The target was a protein from Bacteroidota, annotated as an antibiotic biosynthesis monooxygenase. Its binding site ran along a helical stretch, through a loop and into a strand, with a few residues contributed from farther along the chain. That surface offered aromatic and aliphatic side chains, exposed backbone groups and several charges.

The target sequence was: MIRIVKMHFRDEEVENFLQLFNEVYPMISSFAGCSELRLLRDKHTENILFTYSIWDHEKSLEAYRNSELFARTWKRTKALFAFKAEAWSVEEVTPGFLPPYTA

The starting binder was a nanobody: EVQLVESGGGLVQAGESLRLSCAASGSISDIKYVGWYRQPPGKQREGVAAILGEDETNYAESVKGRFAISKANAKNTVYLQMNSLRPEDTAVYYCKVPKGLELYWGQGTQVTVSS

Modelled complex:
Amino acid sequence: MIRIVKMHFRDEEVENFLQLFNEVYPMISSFAGCSELRLLRDKHTENILFTYSIWDHEKSLEAYRNSELFARTWKRTKALFAFKAEAWSVEEVTPGFLPPYTA
Amino acid sequence: EVQLVESGGGLVQAGESLRLSCAASGSISDIKYVGWYRQPPGKQREGVAAILGEDETNYAESVKGRFAISKANAKNTVYLQMNSLRPEDTAVYYCKVPKGLELYWGQGTQVTVSS
């Protein structure tokens, strides 16, 4: 499953967030069940950034969100926001999908 | 530039133990963070265990108390000790290591647990 988090930072704090992300990337991307972690920026609004992560199961994301790693990371991250963050847990929708495991 | 090689898989009976190794080469000389993953037959890849830094590890619920992740004396090598193995632990096991903002995967090692 895919987890997307939108974050809107104060302009002067974007570089501080980038430094924080570089610090925590190896820890979050290694957390059990996380297979991918990316940082994205809105092309038109430079202080809007997104994390994009892939988790094997919702329980793995829940374990991460309840971890000390998340608590200390989020505390530092939300201190940099101009506006409240938004998040989505989503799945890929494949047009013309055929059943993957049934004949 | 980065190569990861898993080893130590094989066929064992339920209740037995195996130790898997993940060895890095190329531009990784010290594994500080690693995730172990497995892909059971006909299923999607799932997380098993991870080293998240010094003294910080994490495990999937299905393996807690049975599996232990550790670093070898060689800094480029990590272990996954798998005890009390069950048929449902049958899978290809992979290690994954971050470098910079990229993730590198090994080719996998087969573990088969018979009843």
């Amino acid at each position: 499953m895919i987890r997307i988090v939108k974050m809107h930072f104060r302009d002067e704090e974007v570089e501080n967030f980038l430094q924080l992300f570089n610090e925590v990337y190896p820890m979050i991307s290694s957390f059990a069940g996380c297979s991918e972690l990316r940082l994205l920026r809105d092309k038109h609004t430079e202080n809007i950034l997104f994390t994009y992560s892939i988790w094997d199961h919702e329980k793995s994301l829940e374990a991460y969100r309840n971890s000390e790693l998340f608590a200390r990371t989020w505390k530092r991250t939300k201190a940099l926001f101009a506006f409240k963050a938004e998040a989505w847990s989503v799945e890929e929708v494949t047009p013309g999908f055929l059943p993957p495991y049934t004949a | 530039e980065v190569q990861l090689v898993e080893s130590g898989g094989g066929l064992v009976q339920a209740g037995e133990s195996l130790r898997l190794s993940c060895a890095a080469s190329g531009s990784i000389s010290d594994i500080k963070y690693v995730g172990w993953y497995r892909q059971p037959p006909g299923k999607q890849r799932e997380g098993v265990a991870a080293i998240l830094g010094e003294d910080e590890t994490n495990y999937a619920e299905s393996v807690k108390g049975r599996f232990a992740i550790s670093k070898a004396n060689a800094k480029n090598t990590v272990y996954l000790q798998m005890n009390s193995l069950r048929p449902e632990d049958t899978a290809v096991y992979y290690c994954k290591v971050p470098k910079g903002l990229e993730l590198y995967w090994g080719q996998g090692t087969q573990v088969t647990v018979s009843s």

Residues were numbered sequentially along each chain, not by an antibody scheme. Every structure was a model, and whether a change helped or hurt binding was predicted by computation, with no measurement to confirm it.

At the outset, the nanobody's CDR3 loop lay against the helix around target Tyr25, CDR1 met Pro26 and Met27, and CDR2 covered Ser30 through Ala32, with framework residues joining in. We'll compare each design with the reference, meaning the best design up to that point, beginning with the starting nanobody.

## Alanine 50 to leucine

Changing alanine 50 to leucine in CDR2 was computed to be strongly unfavorable. The small methyl group of Ala50 had rested against target Ser30 and Phe31. With leucine, the complex could not be modelled reliably, so the new contacts were unknown. A likely explanation was too little room for a larger side chain.

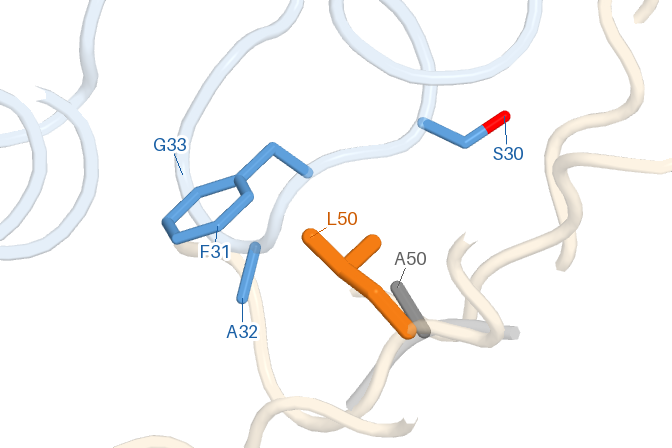
Alanine 50 to leucine is overlaid on the reference pose near target Ser30, Phe31, Ala32 and Gly33, with the old side chain gray, the new one orange and target residues blue. In every panel, a dashed line is a polar contact in that particular model; the discussion ignores those that don't recur across predictions.

## Glutamate 102 to tyrosine

With glutamate 102 changed to tyrosine in CDR3, the design was expected to be a weaker binder. Glu102 had only grazed target Tyr25, and the variant gave no dependable binding arrangement. So faint a contact did not explain the loss, though the glutamate may have mattered to the loop's shape.

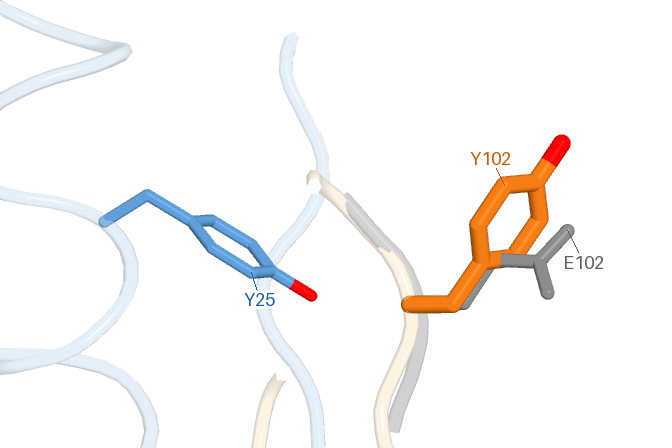
Glutamate 102 to tyrosine is shown beside target Tyr25.

## Asparagine 58 to aspartate, glutamate 102 to threonine

Next came asparagine 58 to aspartate in CDR2, together with glutamate 102 to threonine, a pair computed to be highly unfavorable. Asn58 had lain against target Phe31 and Ala32 and hydrogen-bonded to the Ala32 backbone. Aspartate has a similar shape but cannot donate a hydrogen bond, which may have mattered. With two substitutions and an uncertain structure, the blame could not be divided.

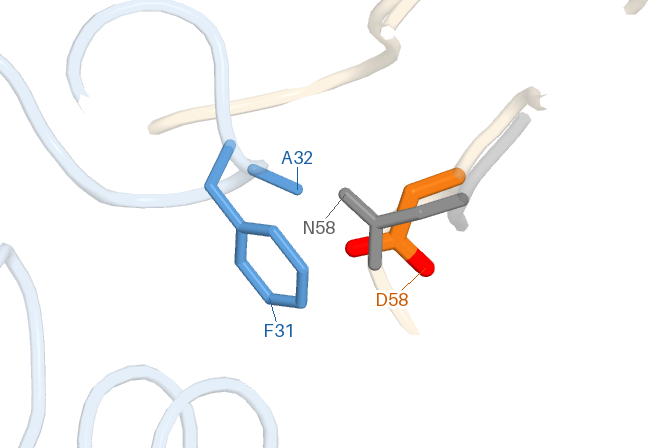
Asparagine 58 to aspartate is shown with target Phe31 and Ala32.

## Leucine 101 to arginine

Replacing leucine 101 with arginine in CDR3 left predicted binding essentially unchanged. Leu101 had pressed against target Phe21 and Tyr25, while its backbone hydrogen-bonded to Tyr25. Arginine kept that bond and the Phe21 contact, gave up the packing against Tyr25, and added a hydrogen bond to Asn22. The gain and loss apparently balanced, and the reference stood.

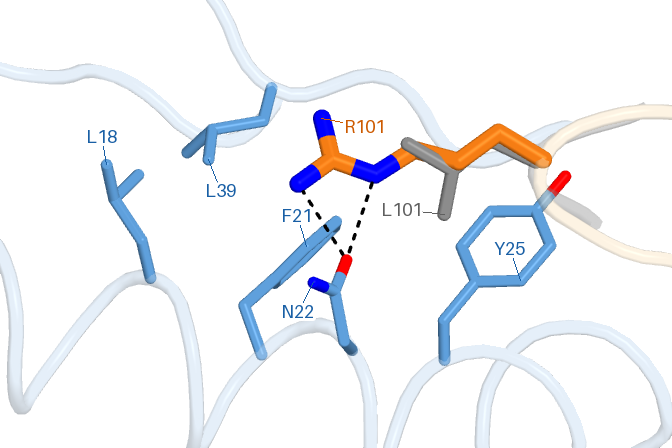
Leucine 101 to arginine is shown among target Leu18, Phe21, Asn22, Tyr25 and Leu39.

## Valine 34 to glutamine, glutamate 102 to valine

Combining valine 34 to glutamine in CDR1 with glutamate 102 to valine gave a design expected to be a weaker binder. Both original residues had been marginal at the interface, Val34 near target Ser30 and Glu102 near Tyr25. The variant could not be placed on the target with confidence, and the contacts did not reveal which substitution was responsible.

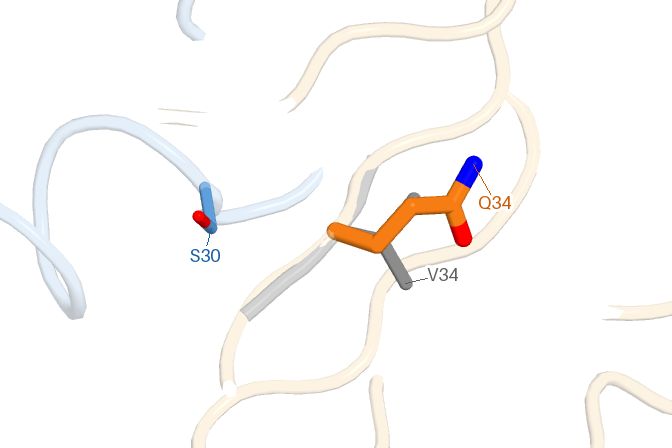
Valine 34 to glutamine is shown near target Ser30.

## Leucine 101 to asparagine

On its own, leucine 101 to asparagine was computed to be unfavorable. The backbone hydrogen bond to target Tyr25 survived, but the side-chain packing against Phe21 and Tyr25 disappeared. Think back to arginine, which was also polar but had a long carbon stem. The comparison suggested that this position needed enough reach and nonpolar surface to meet the target's rings.

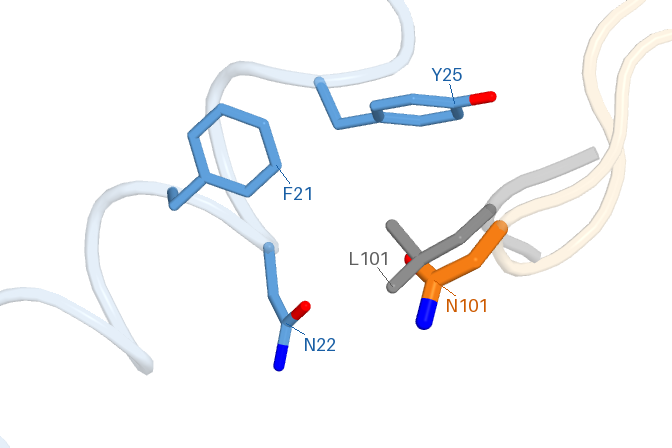
Leucine 101 to asparagine is shown with target Phe21, Asn22 and Tyr25.

## Glutamate 56 to isoleucine, leucine 101 to phenylalanine

A weaker binder was expected from glutamate 56 to isoleucine in CDR2, paired with leucine 101 to phenylalanine. Glu56 had formed a salt bridge with target Arg72, which isoleucine could not replace. Phenylalanine might have suited the aromatic neighbors of position 101, but no trustworthy structure emerged, and its own effect remained unknown.

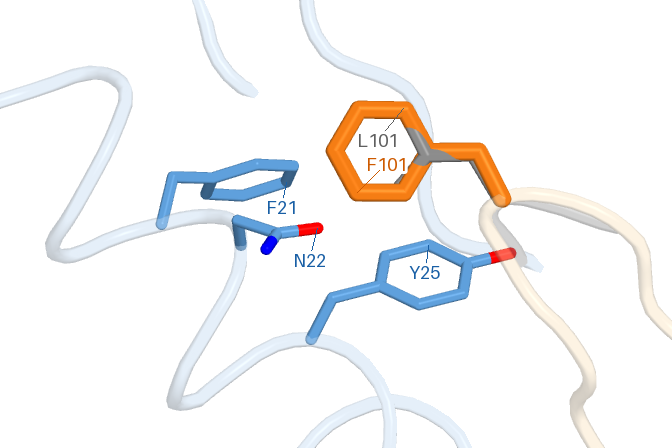
Leucine 101 to phenylalanine is shown with target Phe21, Asn22 and Tyr25.

## Leucine 52 to isoleucine, glycine 100 to aspartate

Leucine 52 to isoleucine in CDR2 and glycine 100 to aspartate in CDR3 were together computed to be favorable. Ile52 met target Ser30 and Phe31, just as leucine had. Gly100 had brushed Tyr25, whereas Asp100 made no lasting contact. These contacts did not account for the gain, and neither substitution could be credited alone. Both were carried into the new reference.

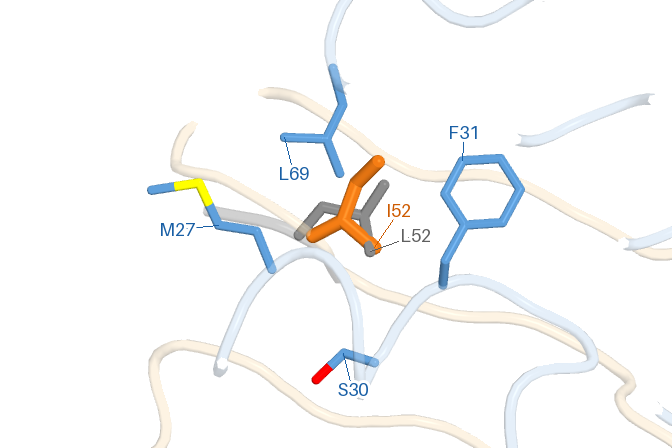
Leucine 52 to isoleucine is shown among target Met27, Ser30, Phe31 and Leu69.

## Leucine 103 to isoleucine

The design with leucine 103 changed to isoleucine in CDR3 was expected to be a weaker binder than this new reference. Leu103 had spanned target Tyr25, Ser29 and Glu36, but isoleucine retained only Ser29. Moving the branch closer to the backbone probably spoiled the fit. Elsewhere, binder Ile52 gained a contact with target Leu69, which evidently did not compensate.

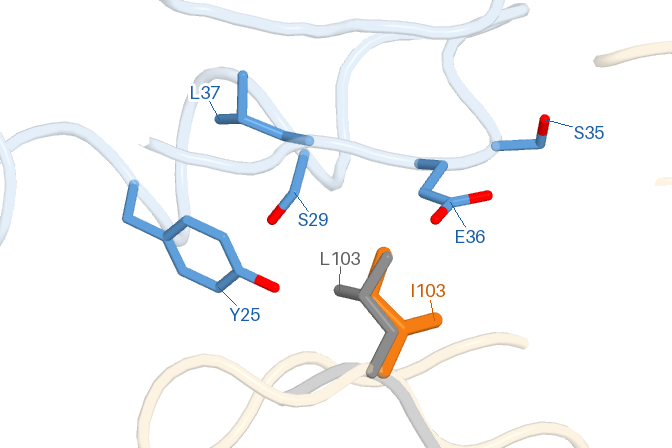
Leucine 103 to isoleucine is shown with target Tyr25, Ser29, Ser35, Glu36 and Leu37.

## Alanine 50 to methionine, leucine 101 to tyrosine

Alanine 50 to methionine, made along with leucine 101 to tyrosine, was computed to be very unfavorable. In the current reference, Ala50 sat against target Phe31, and Leu101 against Asn22 and Tyr25. The variant had no reliable modelled position. Crowding at position 50 would fit the earlier leucine result, although the tyrosine's share could not be separated.

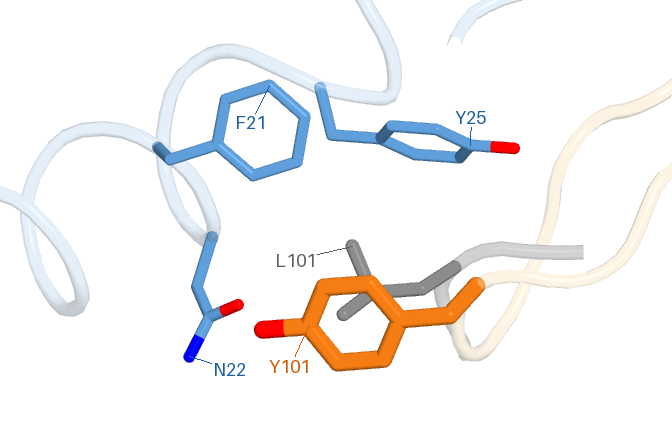
Leucine 101 to tyrosine is superimposed on the reference pose beside target Phe21, Asn22 and Tyr25.

## Leucine 101 to tryptophan

When leucine 101 was changed to tryptophan, the design was expected to be a much stronger binder. Where leucine had met target Asn22 and Tyr25, tryptophan also reached Phe21 and Leu39. It kept the backbone hydrogen bond to Tyr25 and added a hydrogen bond to Asn22.

Notice that the indole ring offers both a broad nonpolar face and an NH donor. It seemed to unite leucine's packing with arginine's polar contact, over a wider patch. This design became the reference.

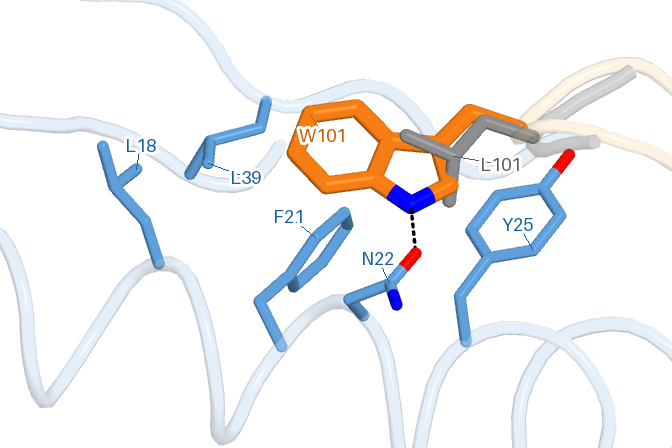
Leucine 101 to tryptophan is shown among target Leu18, Phe21, Asn22, Tyr25 and Leu39.

## Valine 34 to threonine

Valine 34 to threonine was computed to be about neutral. Threonine, nearly the same shape as valine, stayed at the fringe of target Ser30, and its hydroxyl found no partner on the target. Binder Ala50 picked up a contact with target Ala32 without any clear benefit, so valine stayed.

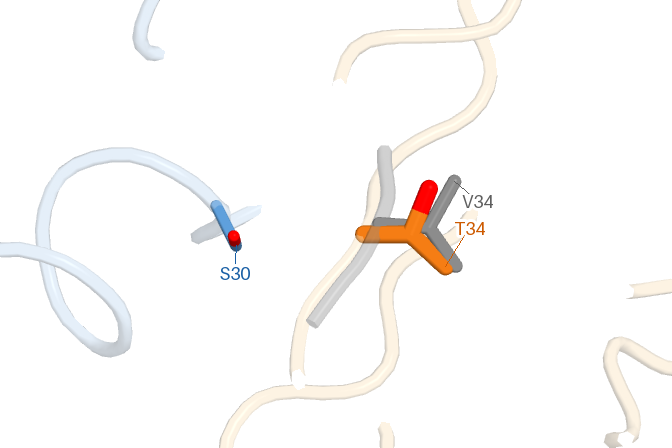
Valine 34 to threonine is shown near target Ser30.

## Proline 98 to leucine

A far weaker binder was expected after changing proline 98 to leucine in CDR3. Pro98 had nestled against target Tyr25 and Pro26, and the variant's placement was too uncertain to interpret. Proline is compact and restrains the backbone, so leucine may have crowded the helix, loosened the loop that presented Trp101, or both.

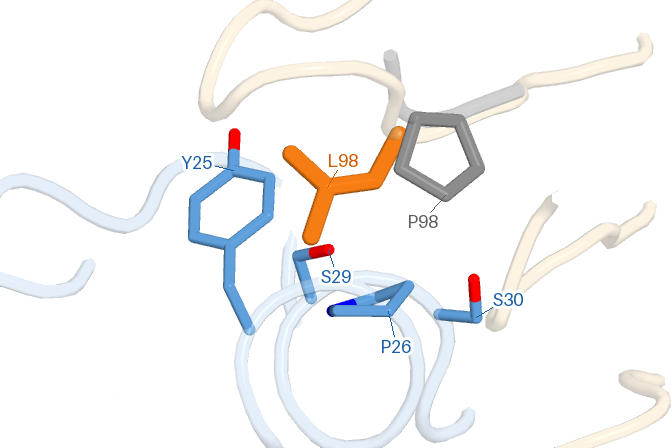
Proline 98 to leucine is laid over the reference pose with target Tyr25, Pro26, Ser29 and Ser30.

## Tyrosine 33 to phenylalanine

Changing tyrosine 33 to phenylalanine in CDR1 made no real difference to predicted binding. Either ring lay against target Pro26 and Met27, suggesting that the ring supplied the contact and the hydroxyl added little. The reference kept its tyrosine.

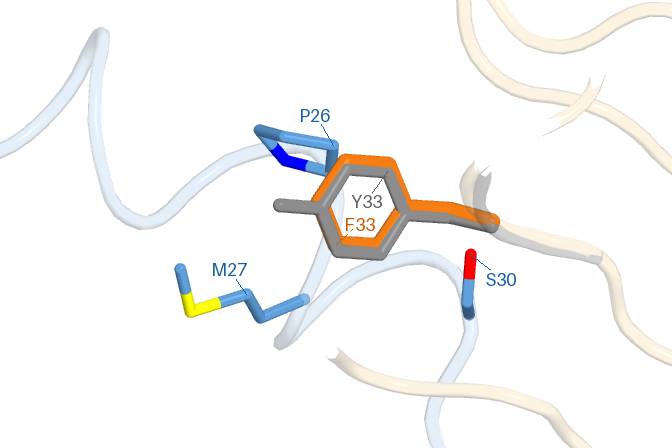
Tyrosine 33 to phenylalanine is shown with target Pro26, Met27 and Ser30.

## Glutamate 56 to lysine, asparagine 58 to isoleucine

Two CDR2 substitutions, glutamate 56 to lysine and asparagine 58 to isoleucine, were jointly computed to be strongly unfavorable. Lysine put a positive charge where glutamate had paired with target Arg72, and isoleucine lacked the amide for bonding to the Ala32 backbone. Either could have hurt, but the complex was not modelled with confidence and neither was tested alone.

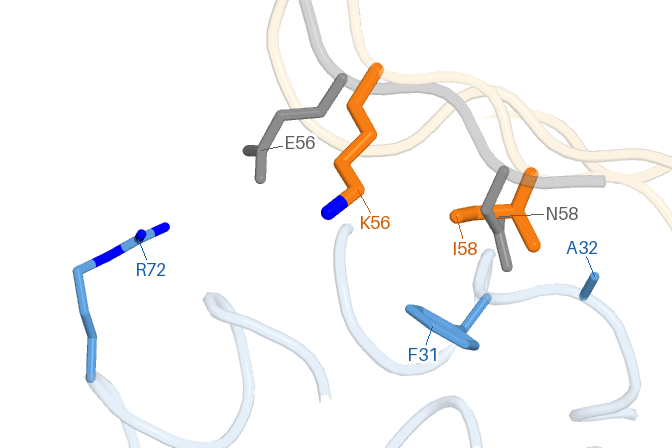
Asparagine 58 to isoleucine and glutamate 56 to lysine are shown with target Phe31, Ala32 and Arg72.

## Isoleucine 52 to tyrosine

With isoleucine 52 changed to tyrosine, the design was expected to be a stronger binder. Tyr52 preserved the contacts with target Ser30 and Phe31 and extended to Leu69, while binder Ala50 gained Ala32. The larger ring probably helped by covering more nonpolar surface, and the substitution was kept.

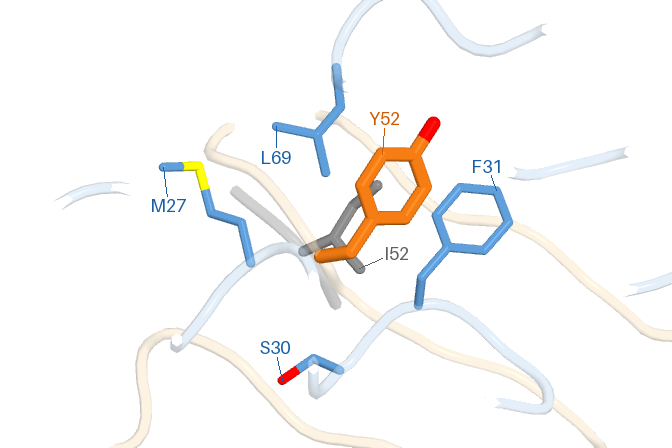
Isoleucine 52 to tyrosine is shown among target Met27, Ser30, Phe31 and Leu69.

## What the predictions favored

That last design was the best overall. It differed from the start by Tyr52, Asp100 and Trp101, had a confidently modelled interface, and was expected to be a much stronger binder.

Its sequence was: EVQLVESGGGLVQAGESLRLSCAASGSISDIKYVGWYRQPPGKQREGVAAIYGEDETNYAESVKGRFAISKANAKNTVYLQMNSLRPEDTAVYYCKVPKDWELYWGQGTQVTVSS

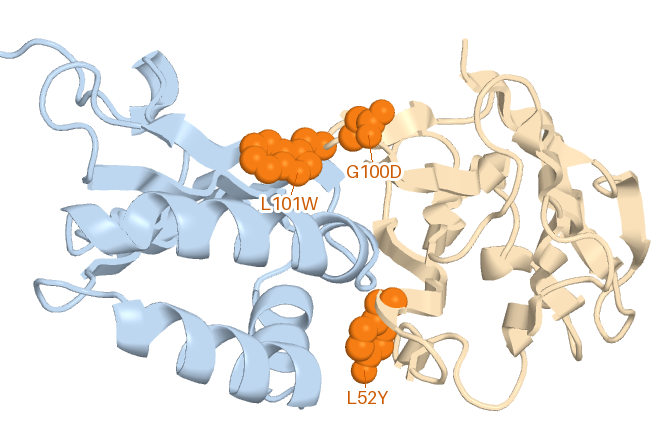
The final complex is shown with the target pale blue, the binder pale orange and the side chains that differ from the start as orange spheres.

So what did this target want? Above all, the predictions favored tryptophan at binder position 101, covering target Phe21, Tyr25 and Leu39 while hydrogen-bonding to Asn22. They also favored tyrosine at 52, bridging Phe31 and Leu69. Around these, they preferred a small alanine at 50, proline at 98 and leucine at 103, while either aromatic ring served at 33. Asp100 came along with no separate evidence of benefit.

Polar contacts completed the modelled interface. Binder Tyr37, Asn58 and Lys96 bonded to the target backbone between Ser29 and Cys34, the backbone of binder Gly47 met target Asp56, and binder Glu56 paired with Arg72. Glu56 and Asn58 looked worth keeping, though they were only changed alongside other residues. So did Glu102, whose backbone bonded to target Tyr25 in the final model.

The predictions argued against bulk at 50, a short polar side chain at 101, isoleucine at 103, tyrosine at 102 and leucine in place of Pro98. They favored large rings where the target appeared to have room, with the close fits and polar partners around them left intact.